Designing an antibody against an RNA-binding protein from Methanomicrobiales

The target is an RNA-binding protein from the archaeal order Methanomicrobiales, or possibly one domain of it.

Target sequence: MEKKKKMSDTAYHELKPTIWIGKHGVTDTIIDEIRLQVKTRDAIKIKWLSSIEINPQSIVKDSGTTLLQIRGRTMVIKKKENK

Starting antibody variable domains: VH: QVQLQESGPGLVAPSQSLSITCTVSGFSSTKFDVNWVRQPPGKGLEWLGMILSDGTKQYNSALKSRLSISKDNSKSQVFLKMNSLHTDDTARYYCARENNNVMQYWGQGTTVTVSS VL: DIVLTQSPASLSASVGETVTITCRASGNVEFFLAWYQQKQGKSPQLLVYYITNLADGVPSRFSGSGSGTQYSLKINSLQPDDFGSYYCQHYYDGDTFGGGTKLEIK

Predicted structure:
């Protein structure tokens, strides 16, 4: 049985983070890791250190992804769709 | 696969400087973040410092005055320099490539002995 | 700086036993804690990151847990290949390794 093409809001809560943004903030290598992960996954969840500031809009712009959800210190993103 | 190889001098006299080169291979990006870790014989791991892809550096505060880390992205190399060596600096020195903030890929290490 | 204290410093156990190694932090490391395994004569290998996530290829008999200042690595059904040293590491606002735990098979 294949997983659904689109995820519901409930499915976002159950996603396990696969990218963590730590003391160095959003680095070039983090952006590259985002690009690699969204190629093979329907969506990914990012979590960040409570003591740092991030801009979710900058992350999706720099990685070429679409923002699906922001909650607390997490965000869910997916590969940008072709029109 | 991703590989790292340390290359160092082997034997160095006290008060001299240590230079070690880490060569990173096996991936398609020139962007890499590297940590340096050492291990004295029979002892635990000690973090020395790191350099990010963009050149940002961080050092172990206890060793900061003697350490310098640099990189050459075009050659996929990272360099560790330590000045004013003591016999206590005898250790196996590792470079490790960071992925997602953790040291996922480690080199074999190179042993440096500081002795007269 | 946050200091990591591992216990025990050494541990002997039989194949098939379950063992737990602890790592106590002097301050909150907020999920930024990893465990490494080092077999004699080899480089360290990542086992667990962000407290609970197993690195690729690590058997499910390894598990990490903890919060705040108290963290543990548990090895179920100990195998001969698990012999070696184990290190915790935080990367919250600096990098520090614990002192290590040497696991010896009886």
């Amino acid at each position: 049985m294949e997983k659904k093409k689109k995820m519901s809001d409930t499915a976002y809560h159950e996603l396990k983070p696969t990218i963590w943004i730590g003391k160095h903030g959003v680095t070039d290598t983090i952006i590259d890791e985002i690009r690699l992960q969204v190629k093979t996954r329907d969506a990914i969840k990012i979590k960040w250190l409570s003591s740092i500031e991030i801009n979710p809009q900058s992350i999706v712009k720099d990685s070429g992804t679409t923002l699906l959800q922001i909650r607390g210190r997490t965000m869910v993103i997916k590969k940008k769709e072709n029109k | 696969q991703v590989q790292l190889q340390e290359s160092g001098p082997g034997l160095v006299a006290p008060s001299q400087s240590l230079s070690i080169t880490c060569t990173v291979s096996g991936f398609s990006s020139t962007k890499f973040d590297v940590n340096w870790v050492r291990q004295p014989p029979g002892k635990g791991l000690e973090w020395l410092g790191m350099i990010l892809s963009d050149g940002t550096k961080q050092y172990n505060s206890a060793l900061k005055s003697r350490l310098s880390i640099s990189k050459d992205n075009s050659k996929s190399q990272v360099f560790l320099k330590m000045n004013s060596l003591h016999t206590d600096d005898t250790a196996r020195y590792y470079c490790a490539r960071e992925n997602n903030n953790v040291m996922q890929y480690w080199g074999q290490g190179t042993t440096v002995t500081v002795s007269s | 700086d946050i200091v990591l204290t591992q216990s025990p410093a050494s541990l002997s156990a039989s194949v098939g036993e379950t063992v737990t190694i602890t790592c106590r932090a002097s301050g909150n490391v907020e999920f930024f804690l990893a465990w490494y395994q080092q077999k004699q004569g080899k480089s360290p290998q990542l086992l667990v990151y962000y407290i609970t996530n197993l690195a690729d290829g690590v058997p499910s008999r390894f598990s990490g847990s903890g919060s705040g200042t108290q963290y543990s690595l548990k090895i179920n059904s100990l195998q001969p290949d698990d012999f070696g040293s184990y290190y915790c590491q935080h990367y919250y606002d600096g990098d520090t390794f614990g002192g290590g735990t040497k696991l010896e098979i009886k």

The site spans a strand carrying Trp20, a loop with Lys23 and His24, a helix with Thr29, Asp32 and Glu33, and the strand and loop from Lys47 to Ser51. H: and L: mark the antibody's heavy and light chains; unprefixed residues belong to the target. Numbering runs sequentially along each chain.

All structures and outcomes here are computed, and none has been confirmed by experiment. Each step edits the baseline, the best design so far, and is compared with it.

Step 1. What does H:Asn100Ser do in CDR-H3?

Prediction: Binding weakens. Asparagine hydrogen-bonds to the backbone of Thr18 and Trp20, and the shorter serine may not reach it. The variant has no reliable placement on the target, so its contacts are unknown.

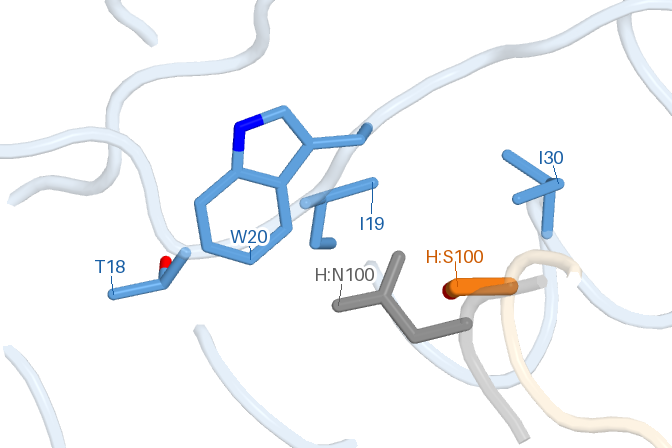
H:Asn100Ser near Thr18 and Trp20, with the old side chain gray, the new one orange and target residues blue. Dashes in these pictures mark polar contacts in a single prediction; some don't hold up in repeat predictions, and the text doesn't count them.

Step 2. How does the neighboring edit H:Asn101Arg fare?

Prediction: It greatly destabilizes the complex. Asparagine hydrogen-bonds to the Trp20 backbone, whereas the arginine variant cannot be positioned with confidence. A long, charged side chain may not fit so near the strand.

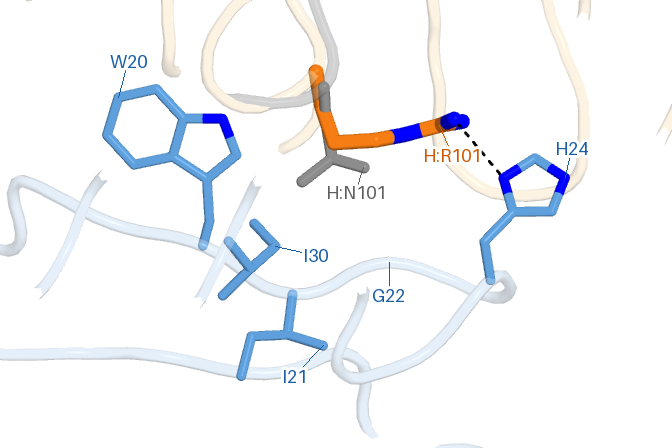
H:Asn101Arg beside Trp20, Ile21 and Gly22.

Step 3. What about H:Asn101Lys?

Prediction: Affinity is far lower, and the binding geometry is again uncertain. Lysine is slimmer than arginine but also long and positive, so it may be a similarly poor substitute against the Trp20 backbone.

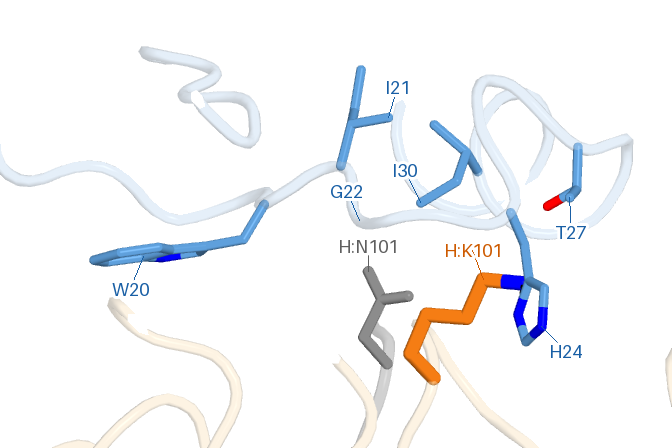
H:Asn101Lys near Trp20, His24 and Ile30.

Step 4. What follows from L:Glu30Arg in CDR-L1?

Prediction: The calculation strongly disfavors it. Glutamate rests against Ser50 and hydrogen-bonds to its side chain and backbone. Arginine donates hydrogen bonds where glutamate accepts them, a plausible mismatch, though no dependable structure emerges to check this.

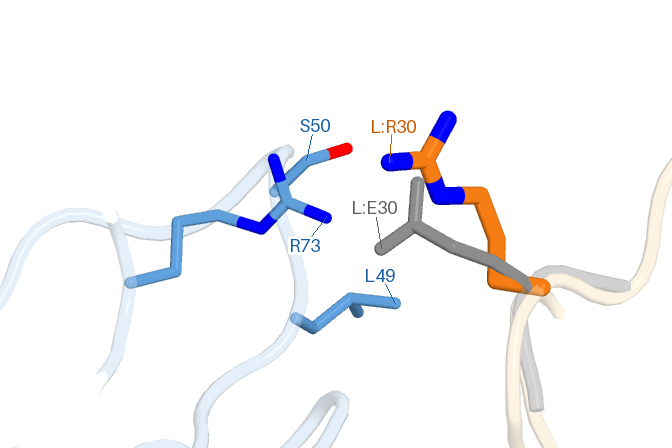
L:Glu30Arg, overlaid on the earlier design's pose, near Leu49, Ser50 and Arg73.

Step 5. What happens with H:Asn101Gly?

Prediction: Binding is much weaker, with no trustworthy arrangement of the complex. Excess length or charge cannot be the cause here. Removing the side chain may leave a gap beside Trp20 or make the loop too flexible.

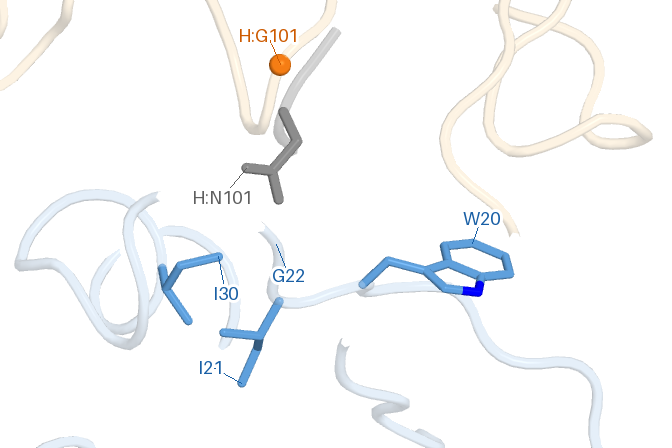
H:Asn101Gly beside Trp20, Ile21 and Ile30.

Step 6. How does L:Tyr50Lys in CDR-L2 compare?

Prediction: It underperforms badly in silico. Tyrosine lies against Trp20, and flexible, charged lysine probably cannot replace that ring-to-ring contact. Where this variant sits is unresolved.

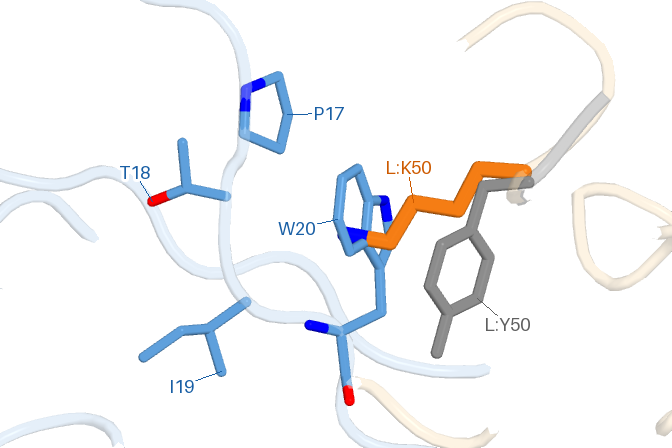
L:Tyr50Lys, overlaid on the earlier design's pose, near Thr18 and Trp20.

Step 7. What is the effect of H:Gln58Glu in CDR-H2?

Prediction: Binding strengthens. Glutamine only grazes Lys23 and His24, while glutamate forms a salt bridge with Lys23 and a hydrogen bond to His24. A negative charge of nearly the same shape appears to suit this basic loop. Elsewhere, H:Asn99 gains a hydrogen bond to Glu33, and L:Asn53 to the Pro17 backbone. The edit joins the baseline.

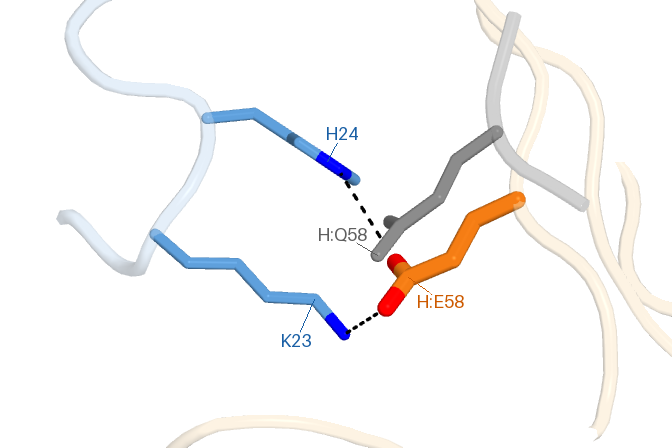
H:Gln58Glu with Lys23 and His24.

Step 8. What does H:Asn99His do in CDR-H3?

Prediction: It stabilizes the complex and is kept. Histidine preserves the hydrogen bond to Glu33 and also presses against that residue, so the ring probably adds surface without sacrificing polarity. H:Asn100 now leans on Trp20 but loses its hydrogen bond to that backbone, and the L:Asn53 bond to Pro17 disappears.

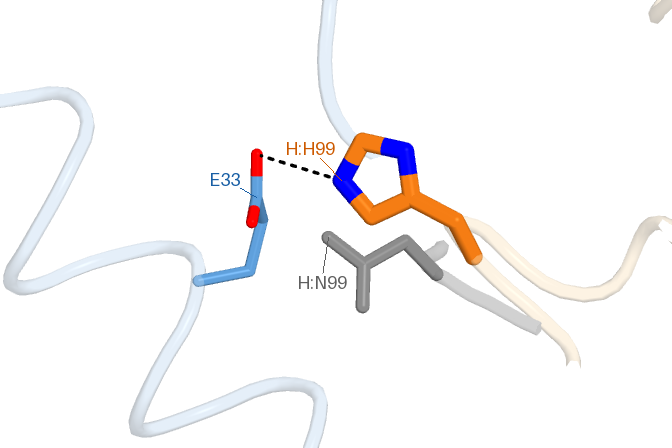
H:Asn99His with Glu33.

Step 9. How does L:Phe32Tyr in CDR-L1 fare?

Prediction: Affinity is lower. Phenylalanine nestles against Ile21, Gly22 and Leu49. Tyrosine keeps these contacts, reaches Trp20 and hydrogen-bonds to the backbone of Ile21 and Leu49. The contacts do not explain the decline, though burying a hydroxyl may cost more than its bonds repay.

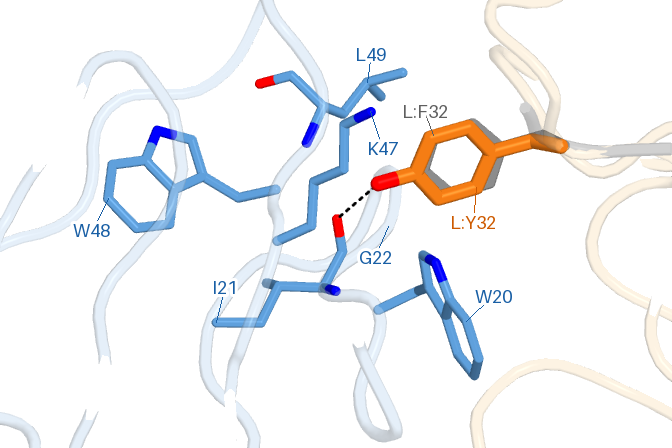
L:Phe32Tyr among Trp20, Ile21, Gly22 and Leu49.

Step 10. What comes of combining H:Lys31Arg/L:Phe31Asn/L:Tyr91Glu?

Prediction: The combination is disfavored. In CDR-H1, arginine retains lysine's contact with Asp28, salt bridge to Asp32 and closeness to positive Arg35, but no longer fits snugly against Asp32. L:Phe31 covers Trp20, Lys47 and Trp48, whereas asparagine merely brushes Lys47. Either residue at L:91 hardly meets Lys23.

New contacts elsewhere, including a hydrogen bond from L:Tyr50 to Lys47, do not compensate. The lost aromatic ring is a plausible cause, but no edit is isolated.

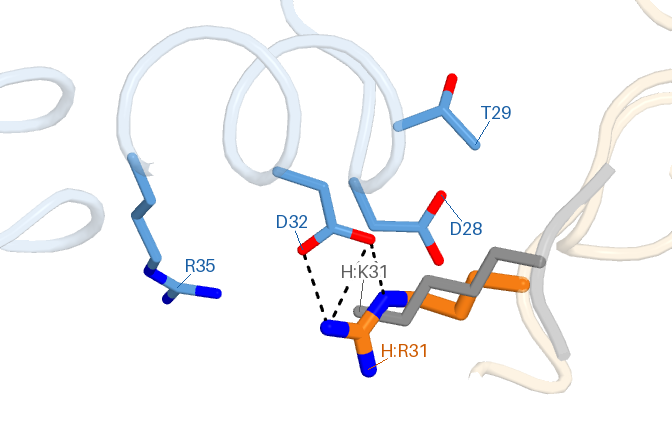
H:Lys31Arg with Asp28, Asp32 and Arg35.

Step 11. What about H:Ser53Gly/H:His99Phe/L:Tyr92Arg?

Prediction: Together they sharply weaken binding. Glycine gives up serine's faint contact with Asp28 and Thr29. Phenylalanine still touches Glu33 but cannot hydrogen-bond to it, and arginine, like tyrosine, lies against Leu49. H:Lys31 also loses its close fit to Asp32. The missing hydrogen bond or a charge beside leucine could matter, but the effects cannot be separated.

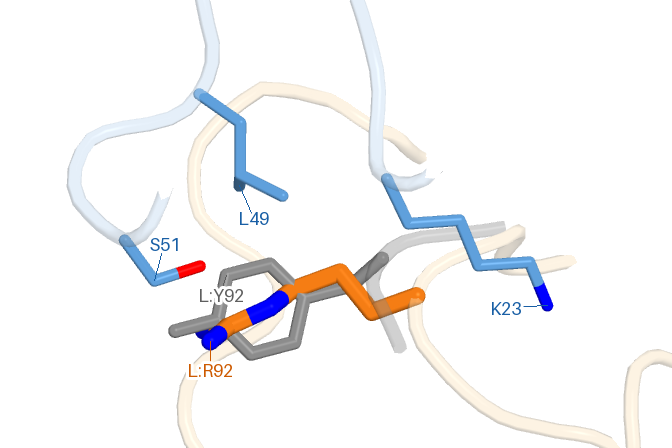
L:Tyr92Arg near Lys23, Leu49 and Ser51.

Step 12. What does L:Phe31Asp do?

Prediction: It destabilizes the complex. Aspartate trades the ring's contacts with Trp20, Lys47 and Trp48 for a salt bridge to Lys47. L:Asn53 loses touch with Trp20, although L:Phe32 and H:Asn100 gain contacts there and H:Glu58 settles against Lys23. Broad nonpolar coverage seems worth more here than a charge pair, consistent with step 10.

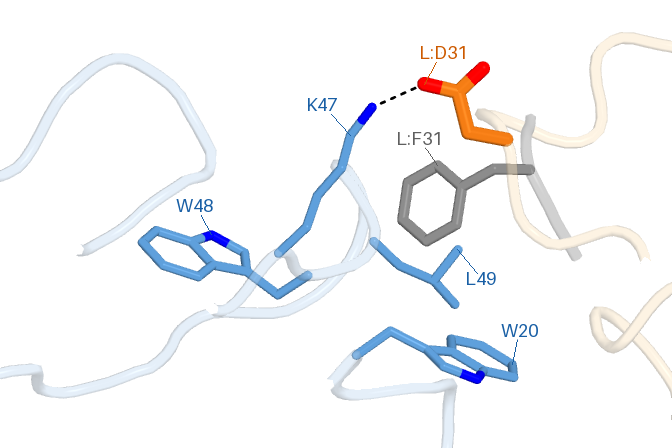
L:Phe31Asp near Trp20, Lys47 and Trp48.

Step 13. How does H:Ser53Ala/H:Asn101Arg/L:Tyr92Trp compare?

Prediction: Affinity is much lower, and the antibody cannot be reliably placed. The original residues respectively skim Asp28 and Thr29, bond to the Trp20 backbone and contact Leu49. H:Asn101Arg is the likeliest cause given step 2, so little can be concluded about the other edits.

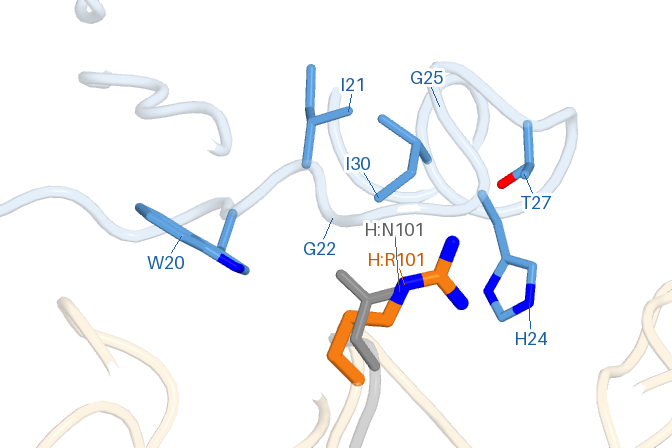
H:Asn101Arg near Trp20, His24 and Ile30.

Step 14. What is the effect of L:Tyr50Trp?

Prediction: The calculation heavily disfavors it. Tryptophan keeps tyrosine's contact with Trp20 and extends to Thr18, but L:Asn53 loses its own contact with Trp20. The larger ring may crowd its neighbor, although the contacts hardly account for so large a drop.

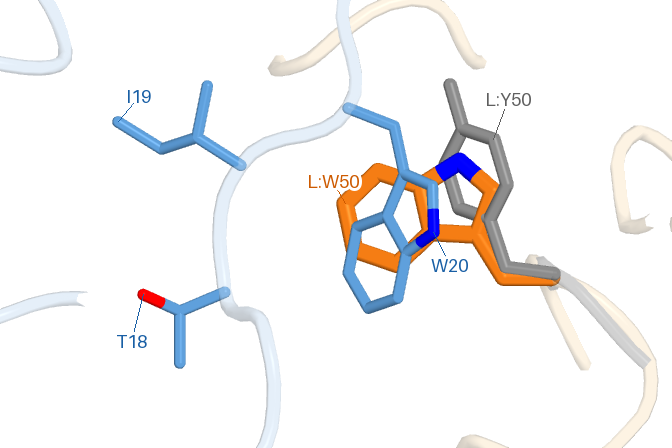
L:Tyr50Trp with Thr18, Ile19 and Trp20.

Step 15. What happens with H:Asn101Thr?

Prediction: Affinity is essentially unchanged, and the baseline stays. Threonine drops the hydrogen bond to the Trp20 backbone and rests against Ile30, while L:Glu30 gains contact with Leu49. That bond is evidently replaceable. Alongside arginine, lysine and glycine, this suggests the position needs a compact, neutral side chain.

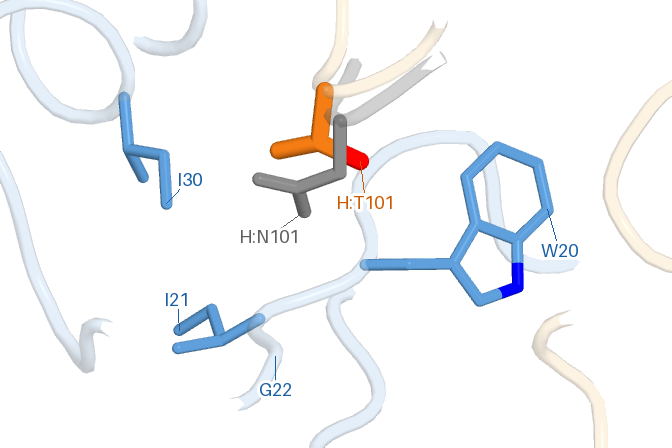
H:Asn101Thr near Trp20 and Ile30.

Step 16. What follows from H:Gln104Ala/L:Tyr91Asn/L:Gly94Ser?

Prediction: The set outperforms the baseline in silico and is carried forward. H:104 has no lasting target contact before or after, and L:91 still only grazes Lys23. Serine at L:94 loses glycine's backbone hydrogen bond to Lys23 and scarcely reaches it.

These contacts do not explain the gain. L:Glu30 and L:Phe31 both come to lie against Leu49, hinting at an indirect shift of the loops, but no single edit can be credited.

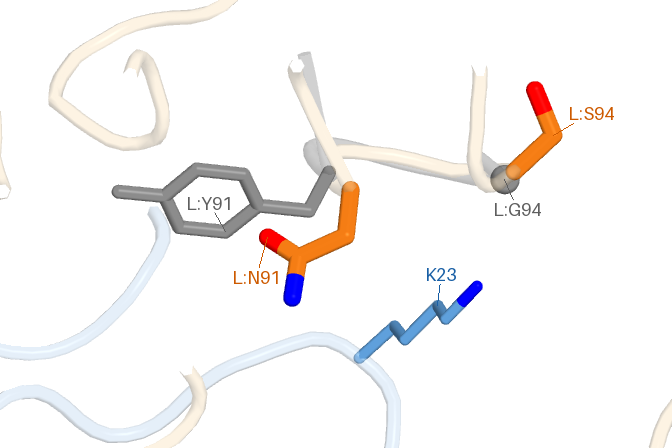
L:Tyr91Asn/L:Gly94Ser beside Lys23.

Step 17. How does L:Tyr50Trp fare on this baseline?

Prediction: Binding weakens, though less severely than in step 14. Either ring contacts Trp20. L:Glu30 gains close contact with Ser50, but L:Phe31 loses Leu49. In both settings, the bulkier ring seems to disturb other light-chain contacts.

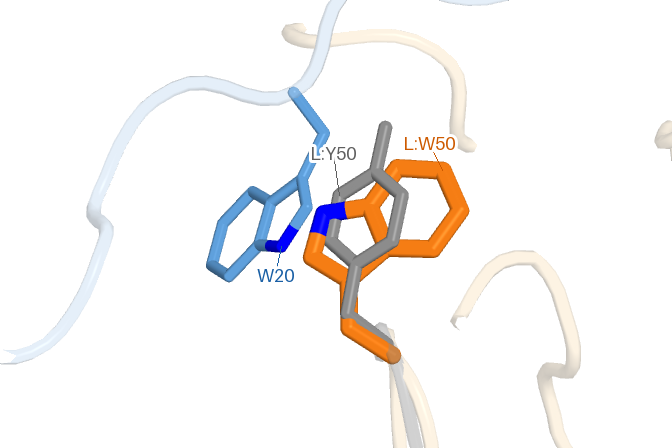
L:Tyr50Trp with Trp20.

The best design comes from step 16 and carries H:Gln58Glu/H:Asn99His/H:Gln104Ala/L:Tyr91Asn/L:Gly94Ser. It is predicted to bind far better than the start, with moderate confidence in the modelled interface.

Final sequences: VH: QVQLQESGPGLVAPSQSLSITCTVSGFSSTKFDVNWVRQPPGKGLEWLGMILSDGTKEYNSALKSRLSISKDNSKSQVFLKMNSLHTDDTARYYCAREHNNVMAYWGQGTTVTVSS VL: DIVLTQSPASLSASVGETVTITCRASGNVEFFLAWYQQKQGKSPQLLVYYITNLADGVPSRFSGSGSGTQYSLKINSLQPDDFGSYYCQHNYDSDTFGGGTKLEIK

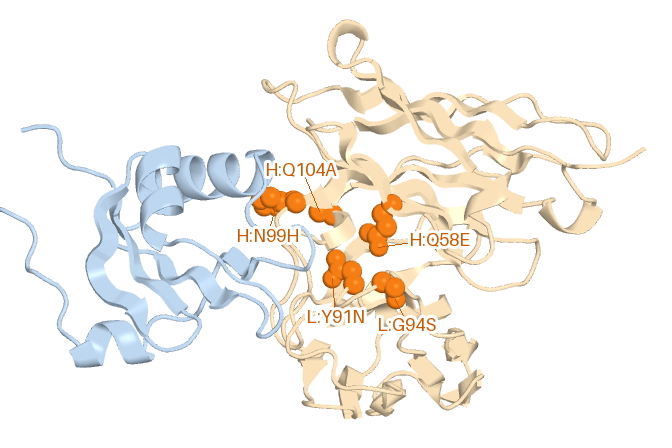
The whole final complex, with the target pale blue, the antibody pale orange and side chains that differ from the start as orange spheres.

What does this target want from a binder? The predictions favor aromatic coverage of the surface from Trp20 to Leu49, with phenylalanine at L:31 and L:32 and tyrosine at L:50, supported by L:Tyr49, L:Asn53 and L:Tyr92. Along the Trp20 strand, they favor asparagine at H:100 and a compact, neutral asparagine or threonine at H:101.

Around this core, they favor glutamate at H:58 for Lys23 and His24, glutamate at L:30 for Ser50, and hydrogen-bonding histidine at H:99 for Glu33. The modelled interface also retains contacts never tested singly: L:Asp95 with Lys23, H:Lys31 with Asp32, H:Asp33 with Thr29, and H:Met50 and H:Leu52 with His24.

The predictions argue against long positive side chains at H:101, L:30 and L:50, glycine at H:101, serine at H:100, a small polar residue at L:31, and larger rings at L:32 or L:50. An added hydrogen bond or salt bridge seems a poor trade when it displaces or disturbs a well-fitted aromatic ring.